# Swap by swap: a minibinder against a PepSY domain-containing protein

The target is a PepSY domain-containing protein from Xanthomonadaceae.

Target sequence: MRRWILATSLALSACAAHADGLQNKWRLEISGNAESAGQIVVQVAPEKGEPIRATTQVAAGRAENAVARDIGTALQMVASNRYSVEVDDGEDVLVKKREGERDFAVTVIENTVQGVRVDIDAE

Starting binder sequence: QSPEERAEEVLRELEGYQAEIRRAMARGASVDEVMRIFFKVKRVADRAVKYFRAKGEEGDELLEPNLRLQRTIAEAVLAYMAANQ

Computed backbone of the complex, before any changes:
């Protein structure tokens, strides 16, 4: 009953990206306040090349707009060479490819922060 | 200078800043001081992206190790920021 597929599926189930999920821009909508400490891992995966993971450590009690800024900061630090990252209206994070980059997917790989939801929409 | 030689030079420059950041962290430097060094990392990486993307797929391949190192440095700085909130 051993299946590598199950282990791979667990990793892929945290990433719902597929071919028609590649876009030139994505919006992350952060909602809720942190009721626990934890981390949020966002992956930026271009059509070709190495995926980029941004890990955000979040303290308990962190407000949703602060969580959005923290995610934006993490993404800016790991990926701003390739993607424009902007915090919009305090709780949205806008990720757009720079000229010369390929369309990409964004997924939440891990979220251990109780009370915080991260929704990802193509825009 | 060949693109391969340029890529090695960029990597050495990033490694130098990584060492500088590690030393600053070891002596308990402020987040602001560590971030000032990281902005130099970002400037080097940004220039490398502009140069190597212009070289097509060969440039893209030469660039990847430099971007991996930049991300490794960024992750260390992010962890330091979290520890000093």

Every structure and binding outcome described here is computed, not measured.

## Trial 1: R71K+A82D

Both swaps are on binder helix 3, where R71 forms a salt bridge with target E50 and lies against target I52 and V78, while A82 rests on target Q57. The variant ranks far worse than the starting design, which remains the parent sequence. No reliable complex emerges. Lysine may lack arginine's reach, or aspartate may be costly at a packing site, but this trial cannot separate the two.

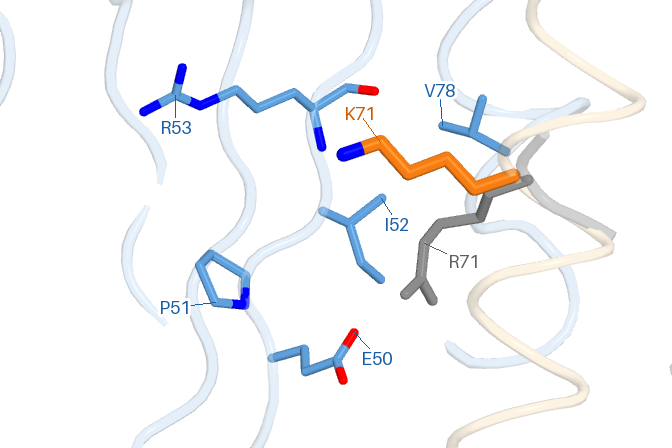
R71K overlaid on the parent's pose, with the old side chain gray, the new one orange, and target E50, P51, I52, R53 and V78 blue. Dashes in these pictures mark polar contacts in a single prediction; only those that persist from model to model count as bonds in the text.

## Trial 2: R68Q+Q70S

On helix 3, binder R68 pairs with the charge of target E50, and Q70 hydrogen-bonds to the backbone of target M77. Swapping both is predicted to impair binding severely. Neither replacement keeps a steady contact, probably because glutamine has no charge and serine is too short.

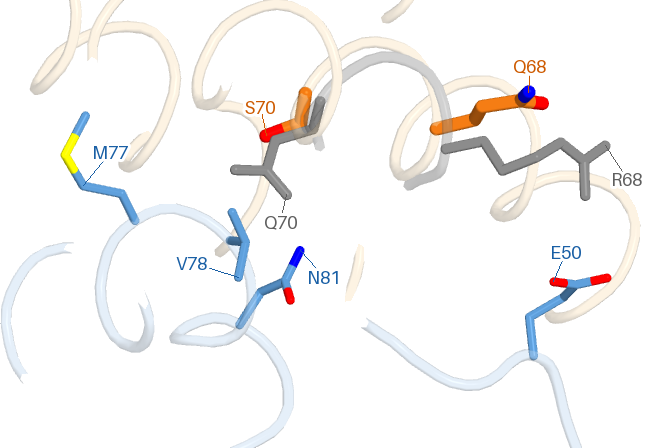
Q70S and R68Q with target E50, M77, V78 and N81.

## Trial 3: R71A

This swap trims binder R71, which spans target E50, I52 and V78, to a methyl group. The design ranks far lower and cannot be placed on the target with confidence. The likely cause is losing the charge and most of the packing surface at once.

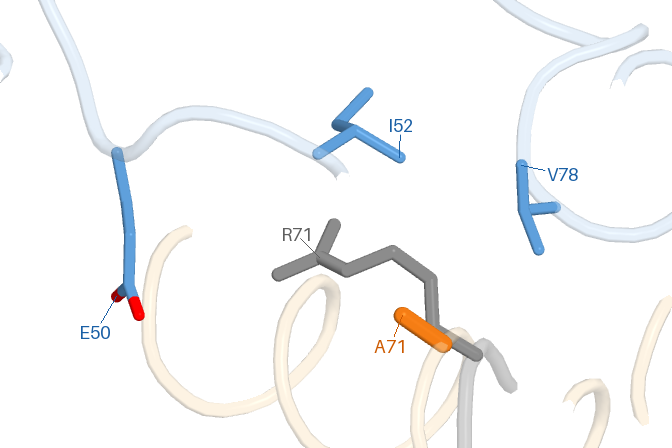
R71A beside target E50, I52 and V78.

## Trial 4: K42L

Binder K42, on helix 2, only grazes target S80. Leucine here is expected to reduce affinity sharply, and the binding mode becomes uncertain. So faint a contact does not explain so large an effect, though the polar surroundings may suit leucine poorly.

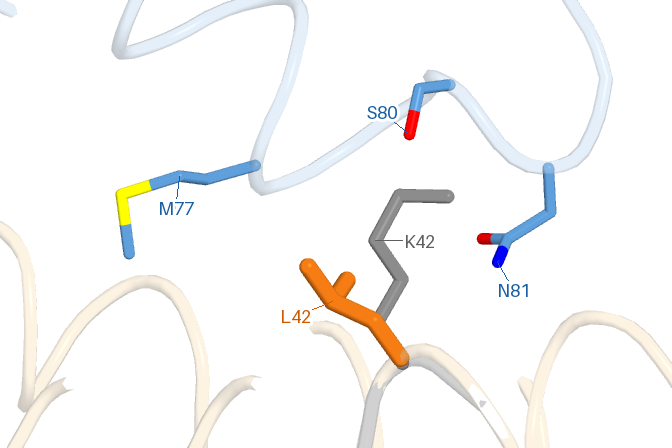
K42L overlaid on the parent's pose, with target M77, S80 and N81.

## Trial 5: R68I

Isoleucine replaces binder R68, which lies along target E50 and forms a salt bridge with it. The swap is predicted to be very harmful, leaving no dependable arrangement of the two chains. A branched hydrocarbon cannot pair with a carboxylate, and the arginine may also have offset repulsion between binder E64 and target E50.

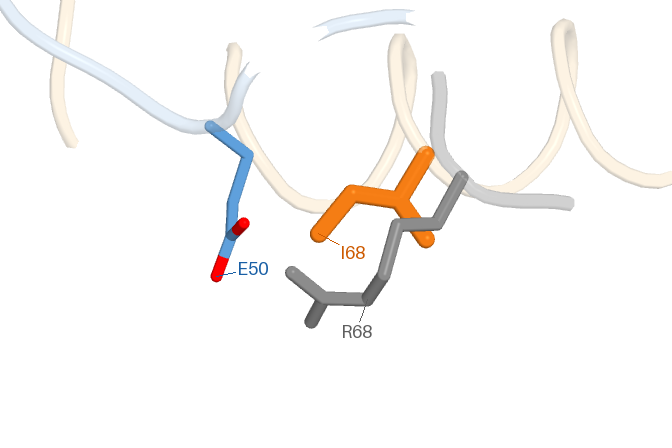
R68I next to target E50.

## Trial 6: K42L+M81I

Binder K42 brushes target S80, while M81, near the end of helix 3, leans on target M77. With leucine and isoleucine in their places, the design ranks far worse and finds no convincing placement. K42L alone has a similar effect, so we learn little about M81I.

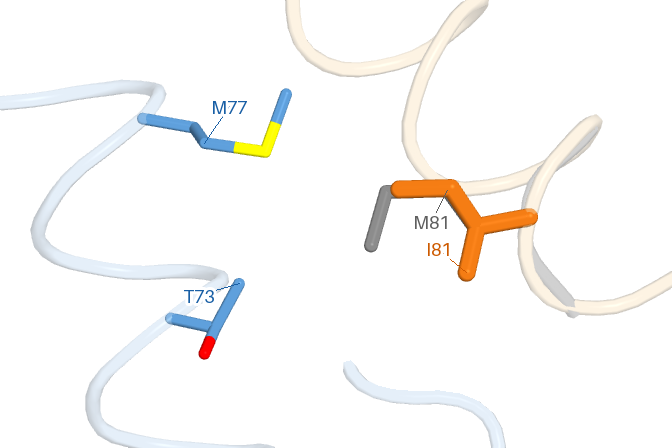
M81I overlaid on the parent's pose, with target T73 and M77.

## Trial 7: Q70N

Binder Q70, hydrogen-bonded to the backbone of target M77, keeps its amide but loses a methylene. This is predicted to impair binding. N70 only skims target V78 and N81, and packing is lost between binder R68, M81 and A82 and target E50, M77 and Q57, respectively. The shorter side chain apparently cannot deliver its amide to the backbone.

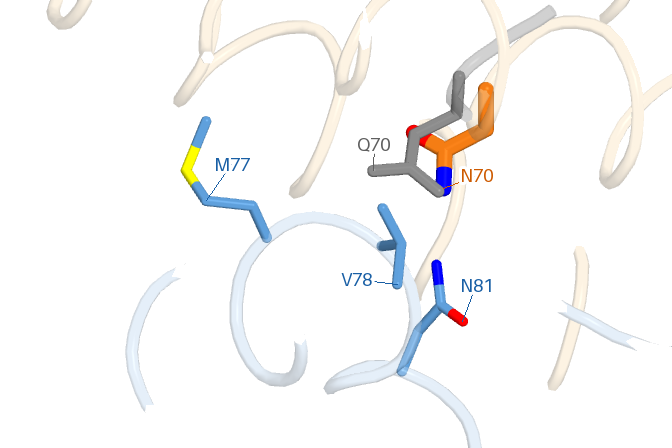
Q70N with target M77, V78 and N81.

## Trial 8: R71T+L78F

Binder R71 reaches across target E50, I52 and V78, and L78, two turns along helix 3, sits against target A74 and M77. The double swap ranks far lower, with no well-defined complex. Threonine gives up the salt bridge and phenylalanine may crowd the target helix, but neither effect is isolated here.

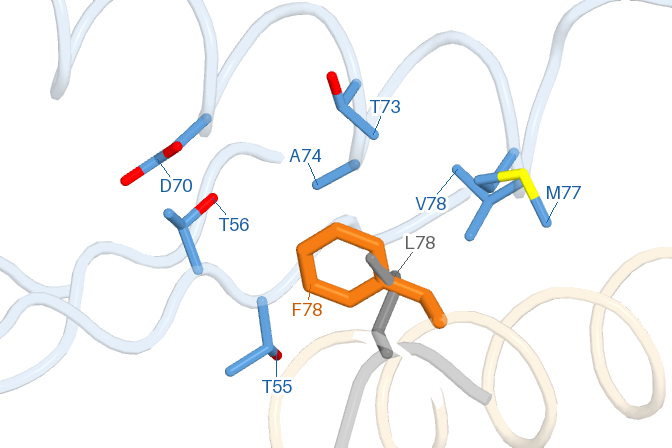
L78F among target T55, T56, D70, T73, A74, M77 and V78.

## Trial 9: L78N

Asparagine, similar in size to leucine but polar, takes over binder L78's place against target A74 and M77. Affinity is expected to fall steeply. The binder has no trustworthy position on the target, plausibly because burying an amide against nonpolar side chains costs its hydration and returns little.

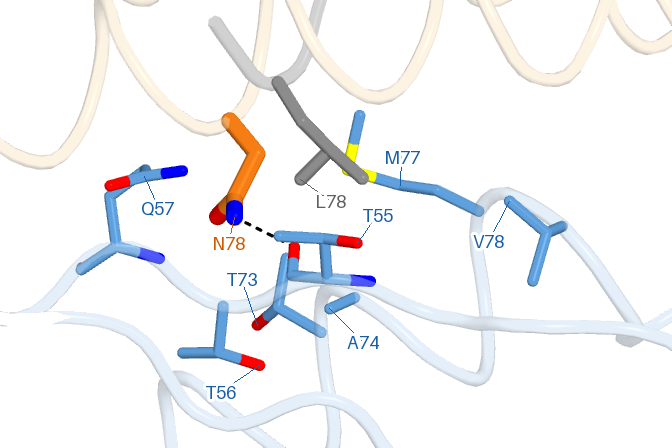
L78N with nearby target residues, including T55, A74, M77 and V78.

## Trial 10: N66L

Binder N66 lies on helix 3 and has no lasting contact with the target. With leucine there the design ranks higher and becomes the parent sequence. L66 makes no steady contact either, so the interface does not explain the gain. Leucine favors helices more than asparagine does, and it may stabilize the segment carrying binder R68, Q70 and R71.

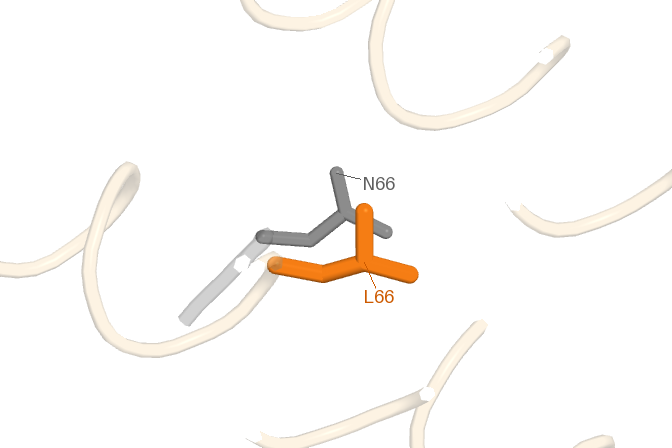
N66L, with no target residue near enough to be drawn.

## Trial 11: R53K+E75Q

Binder R53, on helix 2, forms a salt bridge with target E101 while sitting near the like charge of target R82. Binder E75, on helix 3, just reaches the target's own R53. Together the swaps are predicted to improve binding, and both join N66L in the parent sequence.

K53 keeps the same charged neighbors, and Q75 settles against target T55 and V78. Elsewhere, binder D46 gains a hydrogen bond to target N81 as binder Q70 loses one to it, and binder M81 leaves target M77. A neutral amide is probably easier to bury than a carboxylate, although either swap could be responsible for the gain.

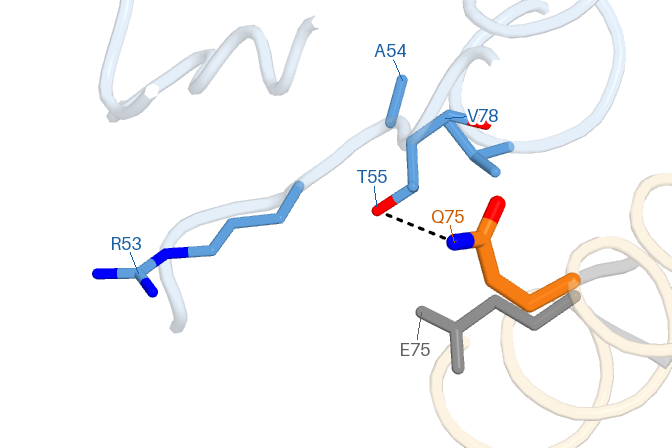
E75Q with target R53, A54, T55 and V78.

## Trial 12: F38Y

This swap adds a hydroxyl to binder F38, a helix 2 residue pressed against target M77. The result ranks worse than the parent sequence. Y38 keeps that packing and hydrogen-bonds to the M77 backbone, but the parent's hydrogen bond between binder K42 and target S80 disappears. The new bond may not repay the cost of burying the hydroxyl and disturbing a neighbor.

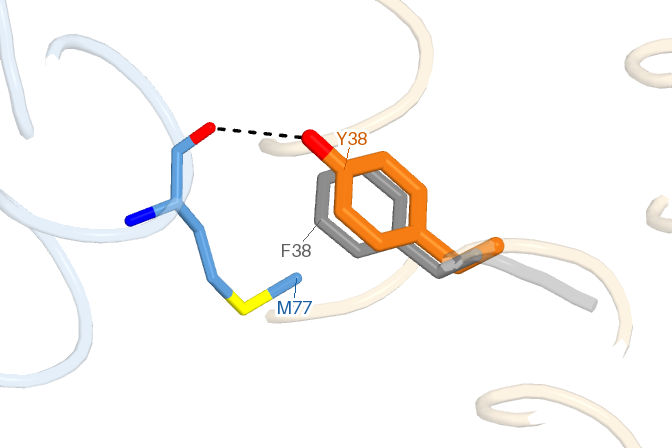
F38Y against target M77.

## Trial 13: Q70N

In the current parent sequence, binder Q70 still bonds to the backbone of target M77. Shortening it to asparagine is again predicted to be harmful. N70 makes only glancing contact with target M77, V78 and N81, and renewed packing of binder M81 against target M77 does not compensate. The same result in two backgrounds suggests that glutamine's length matters.

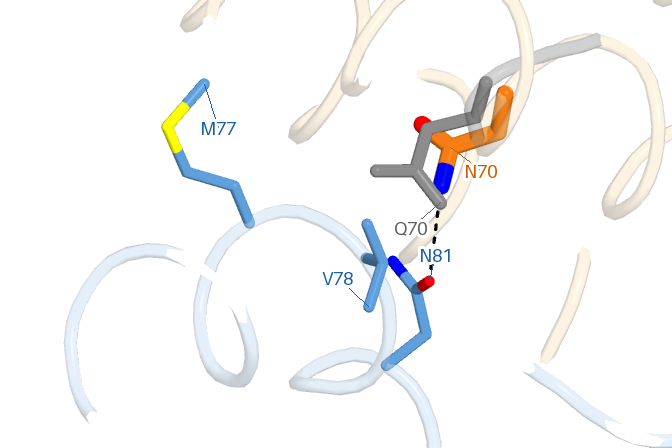
Q70N beside target M77, V78 and N81.

## Trial 14: A74M

Binder A74, on helix 3, points its methyl group at target M77 and V78. Methionine here is expected to reduce affinity greatly, and no credible docking remains. The two helices probably approach too closely to admit a long side chain.

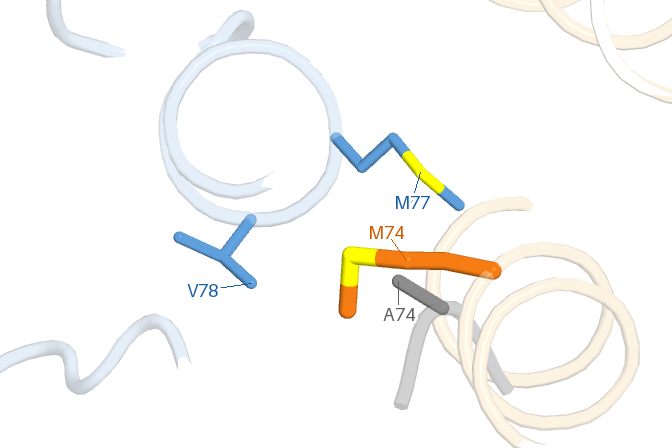
A74M facing target M77 and V78.

## Trial 15: R71K

Lysine, now as a single swap, replaces binder R71 at target E50, I52 and V78. The variant ranks far lower. K71 makes no salt bridge and merely brushes target R53 and V78. Binder E64 loses its packing and backbone hydrogen bond with target E50, and binder L67 comes off target R82, although binder Q70 gains a bond to target N81. Charge alone seems insufficient without arginine's length and flat guanidinium group.

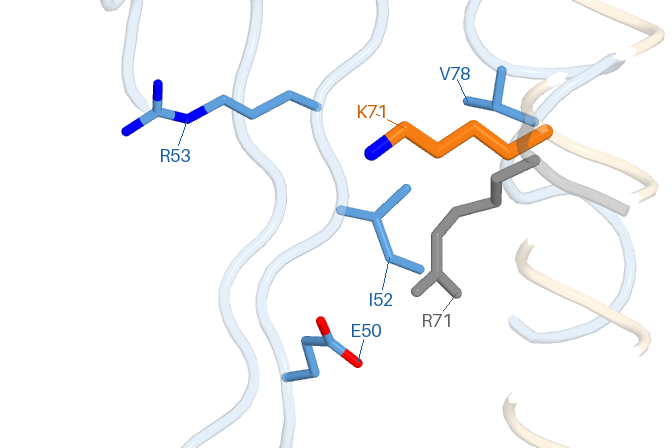
R71K with target E50, I52, R53 and V78.

## Trial 16: A45S+L67Y

Binder A45, on helix 2, lightly touches target N81, and L67, on helix 3, rests against target R82. The pair is predicted to impair binding. S45 stays marginal, while Y67 covers target N81 and R82. Binder K53 gains a bond to the target G100 backbone and binder M81 meets target M77, but binder D46 loses its bond to N81 and binder E64 its packing with target E50. Binder R71 also ends up near the positive R82. The larger ring may shift the interface, though serine could contribute.

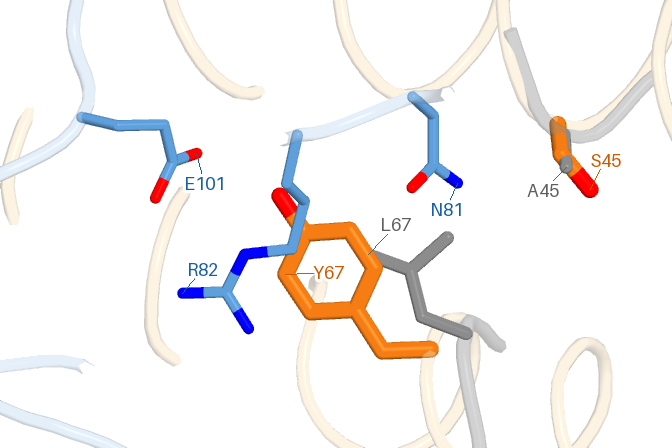
L67Y and A45S with target N81, R82 and E101.

## Trial 17: R71V

Here a short, branched valine stands in for binder R71, the partner of target E50, I52 and V78. The design ranks lower. V71 retains only the V78 contact, and binder D46's bond to target N81 and binder E64's packing with target E50 are lost. The drop is milder than with lysine in the same parent sequence, perhaps because valine preserves some nonpolar packing without introducing an unpaired charge.

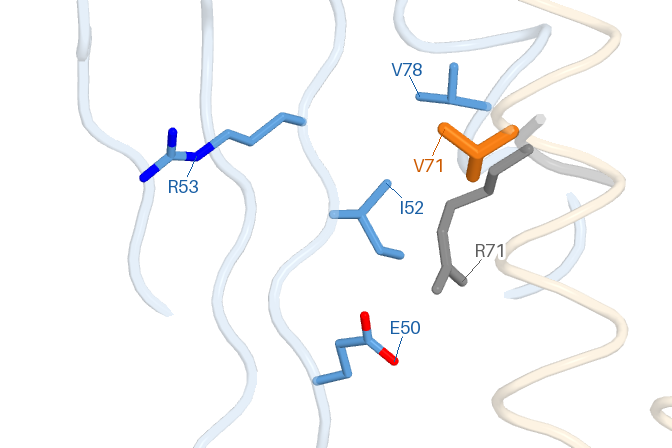
R71V near target E50, I52, R53 and V78.

## Trial 18: K42R+D46I

On helix 2, binder K42 and D46 hydrogen-bond to target S80 and N81, respectively. Changing both is expected to reduce affinity. R42 keeps the S80 bond, whereas I46 simply lies against N81, which picks up a bond from binder Q70. Losing the aspartate's hydrogen bond is a plausible cause, but a cost from arginine cannot be excluded.

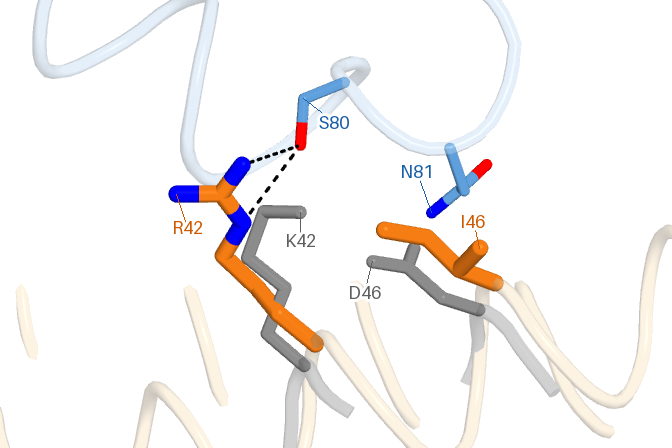
K42R and D46I with target S80 and N81.

## The final design

The best design is the parent sequence from trial 11. It carries R53K+N66L+E75Q, ranks far higher than the starting design, and has a confidently predicted interface.

Final binder sequence: QSPEERAEEVLRELEGYQAEIRRAMARGASVDEVMRIFFKVKRVADRAVKYFKAKGEEGDELLEPLLRLQRTIAQAVLAYMAANQ

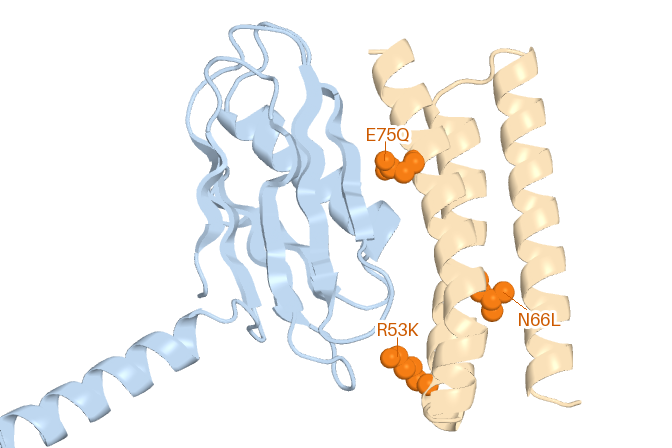
The final complex, with the target pale blue, the binder pale orange, and the side chains changed by R53K+N66L+E75Q as orange spheres.

## What this target wants from a binder

The predictions favor a nonpolar surface around target M77 and V78, supplied by binder M35, F38, A74, V77 and L78. Within it, they prefer a small residue at 74, leucine over a polar amide at 78, and phenylalanine over tyrosine at 38.

Around that core, they favor polar side chains with enough reach: arginines at binder 68 and 71 for target E50, and glutamine at 70 for the target M77 backbone. Binder K42 and D46 supply hydrogen bonds to target S80 and N81, and a positive residue at 53 pairs with target E101. Lysine at 53 and neutral glutamine at 75 are favored as a pair, and helix-forming leucine is favored at 66 despite having no steady target contact.

The swaps to avoid, by these predictions, are those that shorten binder 68, 70 or 71, add bulk at 74, make 78 polar or put leucine at 42. Even conservative changes such as R71K and Q70N are expected to weaken binding.